Scientist: The target is a DUF7683 domain-containing protein from Bacteroidota, possibly just one domain of it: MNIVREIVAYQKEGDKFIDSVEIDLSIEKLIEILNVNIEDDPGVYLVYEIDKKQFFKLLELAPELSKINFDEGAIYYECSEIK

The starting design is an 84-residue minibinder: QEEAVYDFLESLVEEAIENGFIEEETTEVFIVNGKRVEIISKGNLIIAVVDGEIKVRMKKMLDEDIWLPFLSIFWKALKKKLSQ

Predicted structure:
Amino acid sequence: MNIVREIVAYQKEGDKFIDSVEIDLSIEKLIEILNVNIEDDPGVYLVYEIDKKQFFKLLELAPELSKINFDEGAIYYECSEIK
Amino acid sequence: QEEAVYDFLESLVEEAIENGFIEEETTEVFIVNGKRVEIISKGNLIIAVVDGEIKVRMKKMLDEDIWLPFLSIFWKALKKKLSQ
């Protein structure tokens, strides 16, 4: 099984892709930052919308997120399958 | 009804396993407990909209080890939103 976890930016209107950054954070960190309900999603497979506070916490752990402009898009955490 | 929604979700995963991800948007509408539930599939993204608000969003997972858990994860999250 191959998956990728990433922070993705879309246009606020129209769902057009802007950019993405792969992140390599532990499941424990993701649960904490994204406020994951572990009864429902212990593996953090759902898509979560990222607010500004969460984005800056992620940025502290993954500096490559500086590529993404939080104010220009709708920001999500996504977990995707890679073939 | 809840069973019909789950059956549709299962069919979306089965189709994707057999035929791959379909770029065209597919939408089905259900009435569950007086609420309008819209299941939207596009590419590898699946979304549940309840009474006009997006409530659950997930990427489809086709690996045999996780596609049943995928249905369970999405379904549990959706049922929770329907009971609120």

What does the site look like?

Colleague: The binder's fourth strand meets target V47, Y76 and E78, the following loop lies against target E81, and its second helix covers target M1, Y45 and L46 and reaches D40. All structures here are modeled, so every effect on binding is predicted, not measured. Each trial is compared with the reference, the best design so far.

Scientist: What does R57D do in the fourth strand?

Colleague: It is expected to reduce affinity sharply. Binder R57 makes a backbone hydrogen bond with target V47, rests against V47 and Y76, and hydrogen-bonds to Y76. With aspartate, no reliable binding arrangement emerges. Its short side chain probably cannot cover that surface, and it brings negative charge to an acidic target.

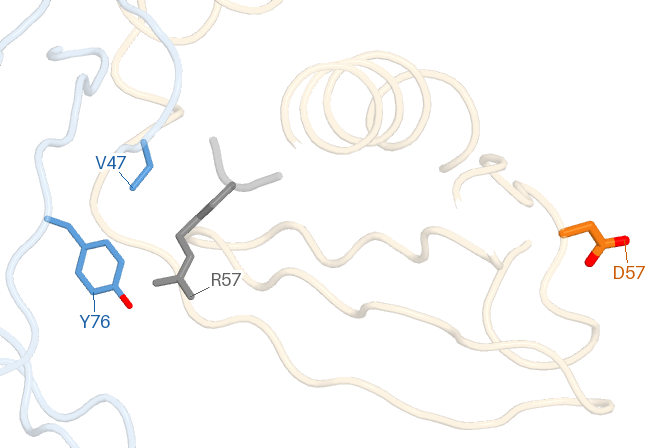
R57D laid onto the earlier design's pose near target V47 and Y76, with the old side chain gray, the new one orange and target residues blue. In every panel, a dashed line is a polar contact in that particular model; the description keeps to bonds found in a majority of the models.

Scientist: And N44K, in a loop?

Colleague: Predicted affinity is essentially unchanged. Neither asparagine nor lysine keeps a lasting contact with the target, although binder K59 now touches target V47. The starting design remains the reference.

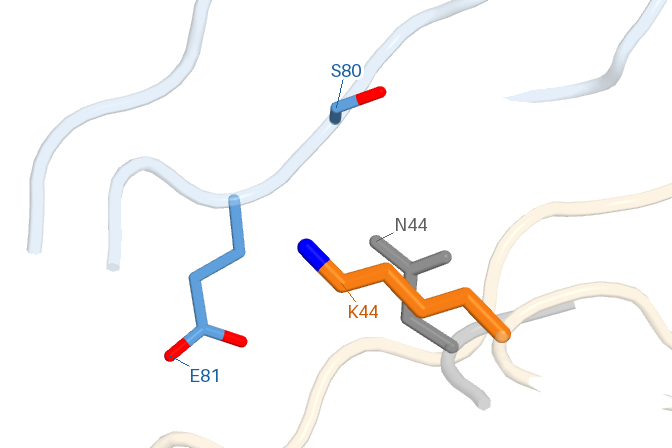
N44K with target S80 and E81.

Scientist: How about K60N, just past the fourth strand?

Colleague: That variant is far inferior by the score, and its placement becomes uncertain. Binder K60 only grazes target E81, so direct contacts do not explain the drop. Lost positive charge or an altered loop shape might contribute.

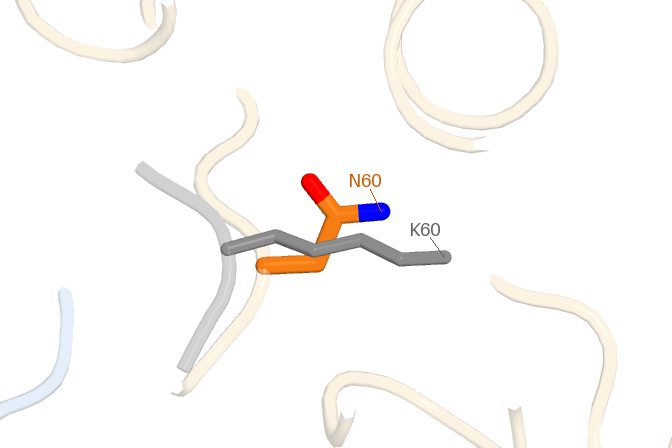
K60N, with no target residue close enough to draw.

Scientist: What if V56L in that strand is paired with L62R in the loop?

Colleague: The pair is level with the reference by the score. Either side chain at binder 56 just brushes target L46. Binder 62 hydrogen-bonds to target E81 through its backbone, which arginine does as well as leucine. Elsewhere, binder F74 gains target L46 while binder M61 loses target C79.

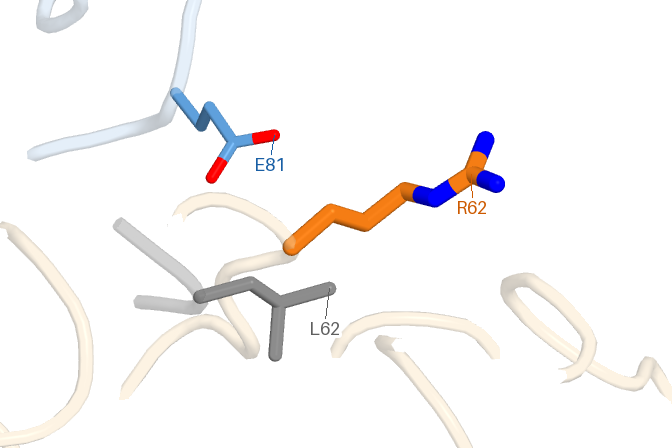
L62R beside target E81.

Scientist: What about M58R with K59I, both in the fourth strand?

Colleague: This is expected to be a much weaker binder. Binder M58 lies against target Y45 and L46, while binder K59 touches target E78 and C79 and forms a salt bridge with E78. The variant has no dependable pose. Charge on a hydrophobic patch or the loss of lysine could each be responsible.

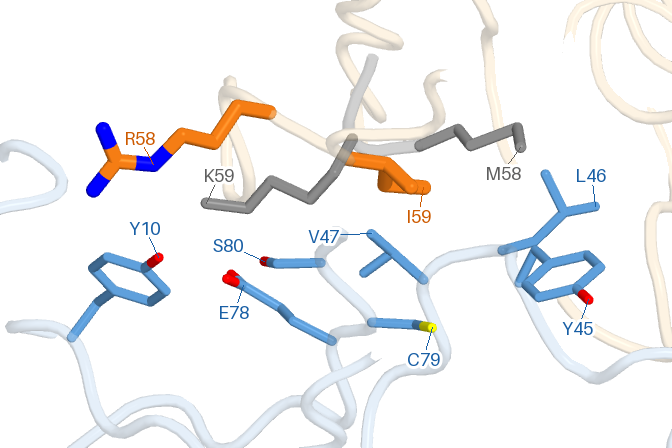
M58R and K59I near target Y45, L46, E78 and C79.

Scientist: In the second helix, how do I73R and K80H fare together?

Colleague: They are expected to reduce affinity greatly. Binder I73 sits against target D41, Y45 and L46, and binder K80 pairs with target D40. The variant cannot be placed with confidence. Arginine may suit the hydrophobic contact poorly, and histidine is shorter than lysine and mostly neutral, but their effects cannot be separated.

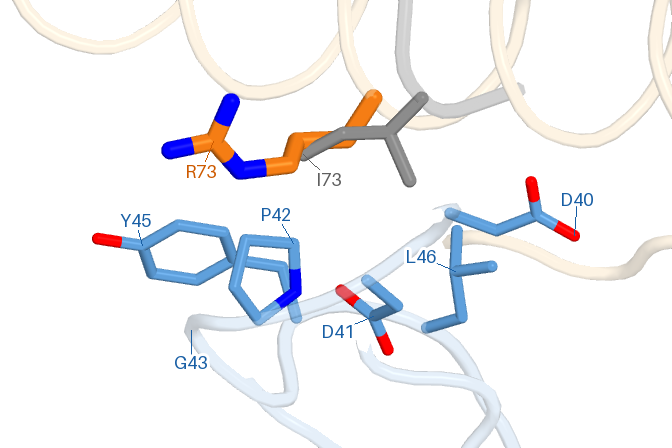
I73R near target D41, Y45 and L46.

Scientist: Back in the strand, what does K59R do alone?

Colleague: It is inferior by the score. The lysine's contacts with target E78 and C79 give way to an uncertain pose. Arginine keeps the charge, so I infer that side-chain shape also matters here. Nothing has displaced the starting design so far.

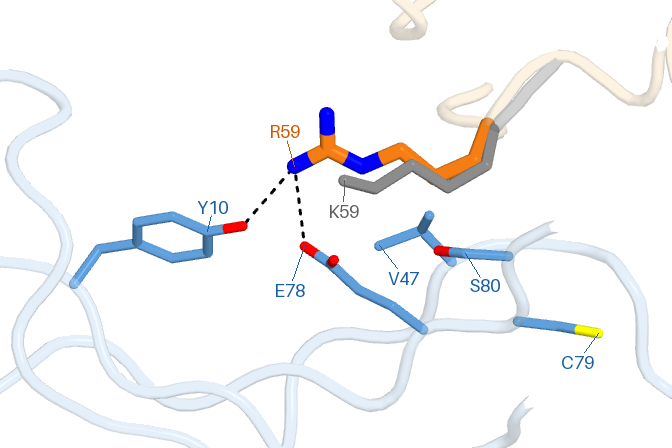
K59R near target E78, C79 and S80.

Scientist: And the same substitution in the helix, K80R?

Colleague: That is expected to be a much stronger binder. Lysine forms a salt bridge with target D40, whereas arginine bridges to both E39 and D40 and rests against N37 and D40. Its broad guanidinium group plausibly suits this exposed acidic loop. Binder K59 loses its packing against target E78, but K80R is carried forward as the reference.

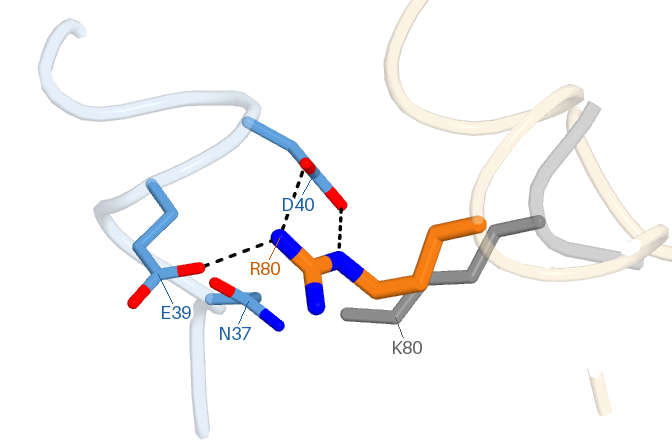
K80R with target N37, E39 and D40.

Scientist: What happens with N44H and L45H, where a loop enters the third strand?

Colleague: Together they are expected to enhance affinity. Binder 44 goes from no stable contact to lying against target Y10. Binder 45, which only skims target V47 as leucine, now packs against V47 and Y76 and hydrogen-bonds to E78. Histidine offers both a flat ring and polar nitrogens, which seems apt among tyrosines and a glutamate.

Other contacts shift too: binder F70 gains target C79, for example, while binder M58 loses target L46. Neither histidine can take sole credit, and both join the reference.

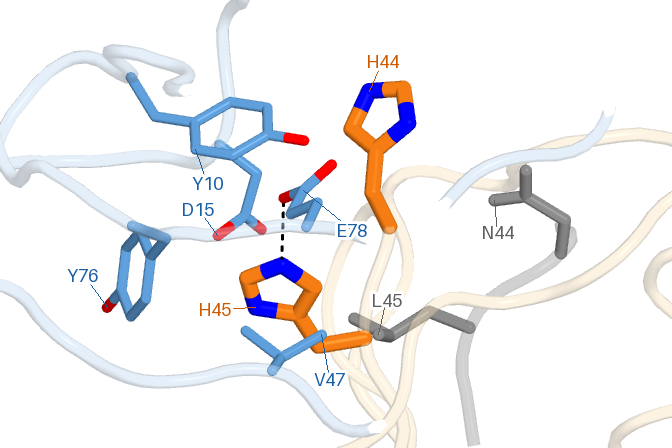
N44H and L45H with target Y10, V47, Y76 and E78.

Scientist: What does P69F do in the second helix?

Colleague: The variant is superior by the score. Proline has no persistent target contact, while phenylalanine settles against target M1 and Y45, and binder L62 gains packing with target E81. The ring probably extends the hydrophobic interface, and removing proline may also steady the helix. The reference now includes P69F.

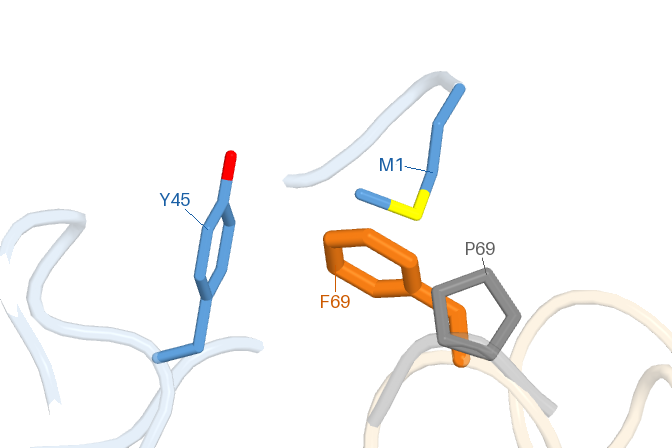
P69F with target M1 and Y45.

Scientist: And T26I, in the first strand?

Colleague: It makes no appreciable difference by the score. Neither side chain engages the target, so the added hydrophobic bulk has no partner there.

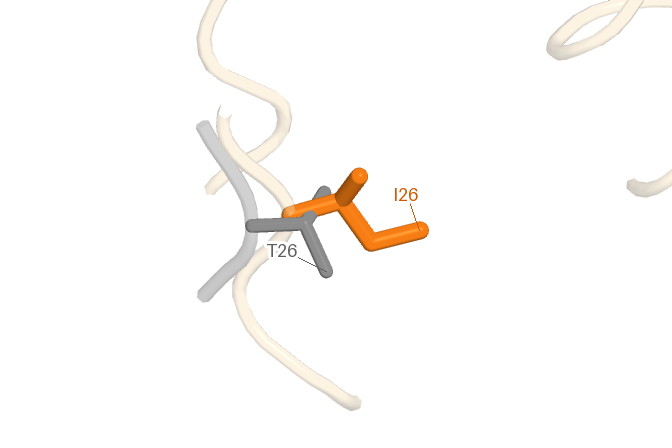
T26I, with no target residue within drawing range.

Scientist: How do the helix mutations F70I and K81R behave together?

Colleague: Expected affinity stays about the same. Binder F70 touches target M1, I3, Y45 and C79, whereas isoleucine only brushes Y45 and L46. Binder 81 forms a salt bridge with target D40 as either lysine or arginine, and binder I73 regains target D41. Neither mutation is kept.

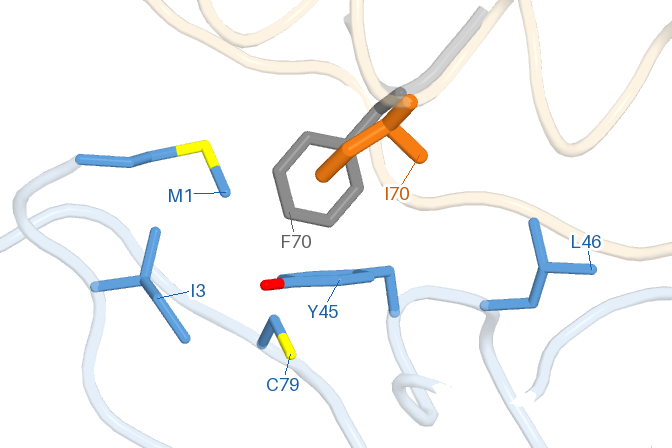
F70I near target M1, I3, Y45, L46 and C79.

Scientist: What about F70I by itself?

Colleague: It also ties with the reference by the score, despite giving up the same ring contacts. Binder K59 gains a salt bridge with target E6, and binder K76 hydrogen-bonds to the backbone of target E39. These may compensate, but the contacts do not clearly explain the tolerance.

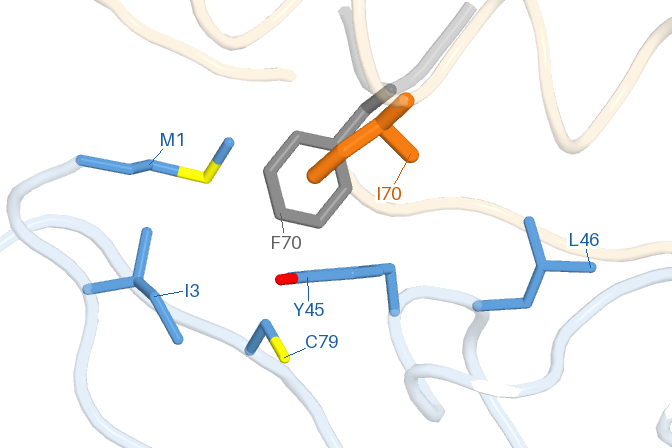
F70I alone, with target M1, I3, Y45, L46 and C79.

Scientist: What comes of H45L with V56I, in the third and fourth strands?

Colleague: The result is expected to be a weaker binder. Leucine at binder 45 still touches target V47 but loses Y76 and the hydrogen bond to E78. Binder 56 rests against target L46 either way. New salt bridges elsewhere, including binder K42 with target D15, do not make up the difference. Losing histidine is the likelier cause, though it is not isolated, and the reference stands.

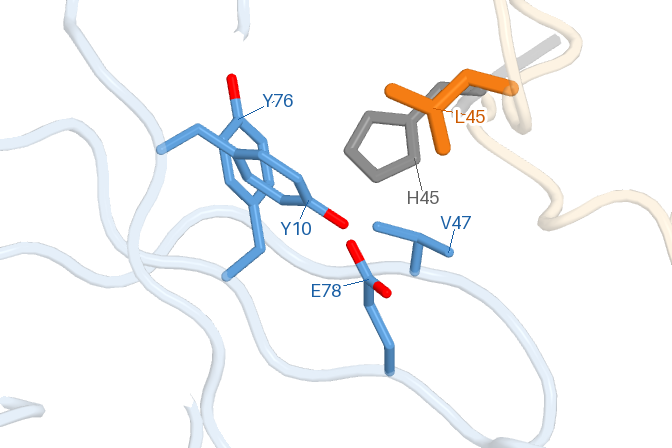
H45L near target V47, Y76 and E78.

Scientist: And M61I with L62K, in the loop after the fourth strand?

Colleague: No real change in affinity is predicted. Isoleucine at binder 61 keeps methionine's contact with target E81 and adds S80. Lysine at binder 62 loses leucine's packing against target E81 but keeps the backbone hydrogen bond, which is not tied to one side chain.

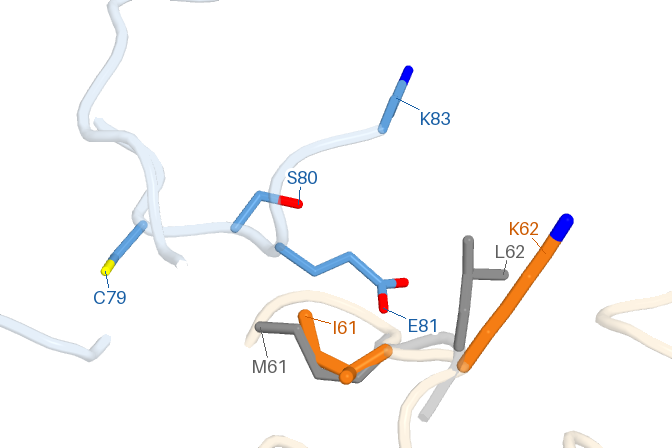
M61I and L62K with target S80 and E81.

Scientist: How about G43A in a loop, plus I66L in the second helix?

Colleague: They come out even with the reference by the score. Glycine at binder 43 is barely within reach of target D15, and alanine makes no regular contact. Leucine at binder 66 keeps target M1 and E81 and adds I3, while binder F70 loses target M1. This looks like hydrophobic packing being redistributed.

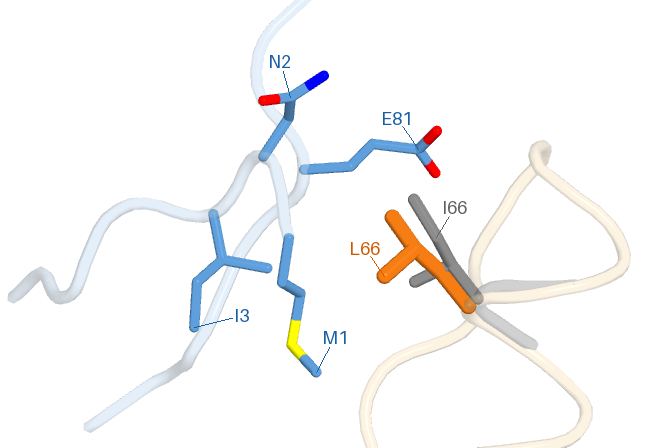
I66L with target M1, I3 and E81.

Scientist: What does V29T do in the first strand?

Colleague: It is expected to leave affinity much as it is. Threonine resembles valine in size and branching, and neither holds a contact with the target.

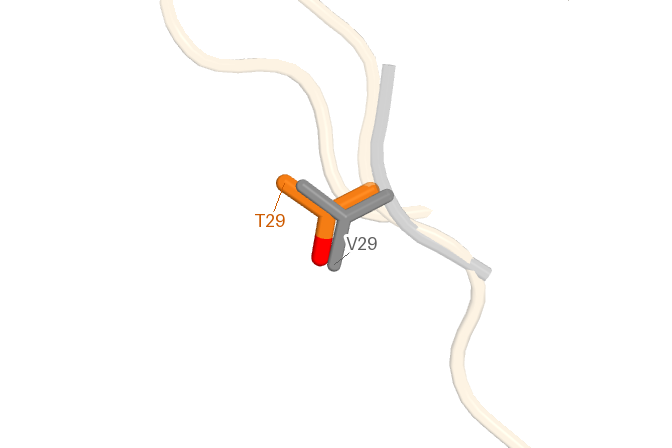
V29T, with no target residue near enough to show.

Scientist: And F70I combined with K76D in the same helix?

Colleague: The combination is comparable to the reference by the score. Isoleucine again trades the ring's packing for glancing contact with target Y45 and L46. Binder K76 only skirts target E39, and aspartate does not engage the target, which may be why this charge reversal is tolerated.

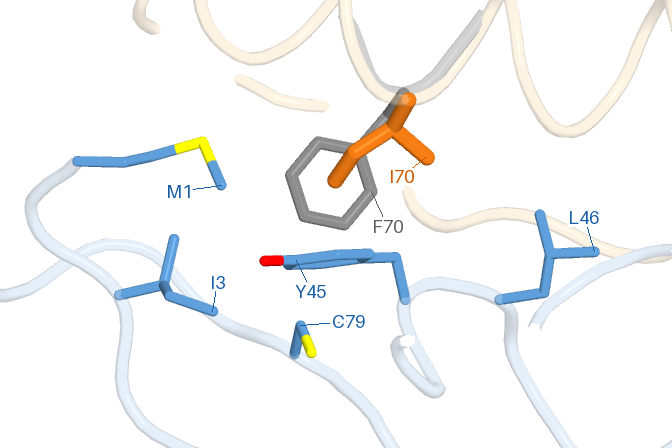
F70I from the pairing with K76D, near target M1, I3, Y45, L46 and C79.

Scientist: What about L62M in the loop with R80L in the helix?

Colleague: Predicted affinity hardly moves. Methionine at binder 62 loses both the packing and the backbone bond with target E81. Leucine at binder 80 still touches target D40 but gives up the salt bridges with E39 and D40. The contacts do not explain why this costs so little. Binder K81 also pairs with target D40 in the reference, and the improved interface may depend less on R80, so those bridges should not be considered essential.

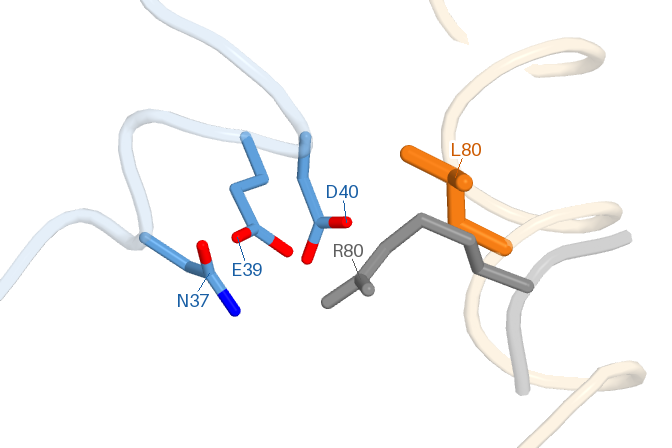
R80L with target N37, E39 and D40.

Scientist: Which design is best overall?

Colleague: The one carrying N44H, L45H, P69F and K80R: QEEAVYDFLESLVEEAIENGFIEEETTEVFIVNGKRVEIISKGHHIIAVVDGEIKVRMKKMLDEDIWLFFLSIFWKALKRKLSQ

It is expected to be a much stronger binder than the starting design, and its interface is modeled with confidence.

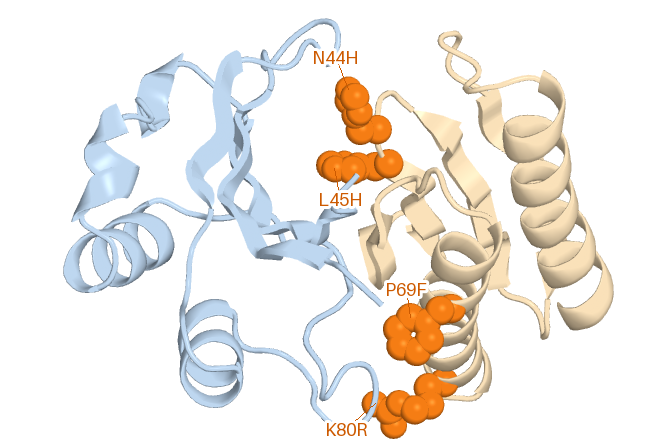
The whole final complex, with the target pale blue, the binder pale orange and side chains that differ from the start as orange spheres.

Scientist: So what does this target want from a binder?

Colleague: The predictions favor keeping binder R57 against target V47 and Y76, and lysine at binder 59 beside target E78. They favor the histidine pair at binder 44 and 45, facing target Y10, Y76 and E78. On the helix, hydrophobic side chains at binder 66, 69, 70 and 73 cover the patch around target M1 and Y45, with phenylalanine preferred to proline at 69 and some freedom at 66 and 70. Arginine is favored over lysine at binder 80, by target E39 and D40, though leucine is tolerated alongside L62M in the improved design.

They argue against aspartate at binder 57, arginine at 59 and asparagine at 60. Arginine at the hydrophobic binder positions 58 and 73 also looks risky, although each appears only with a second mutation.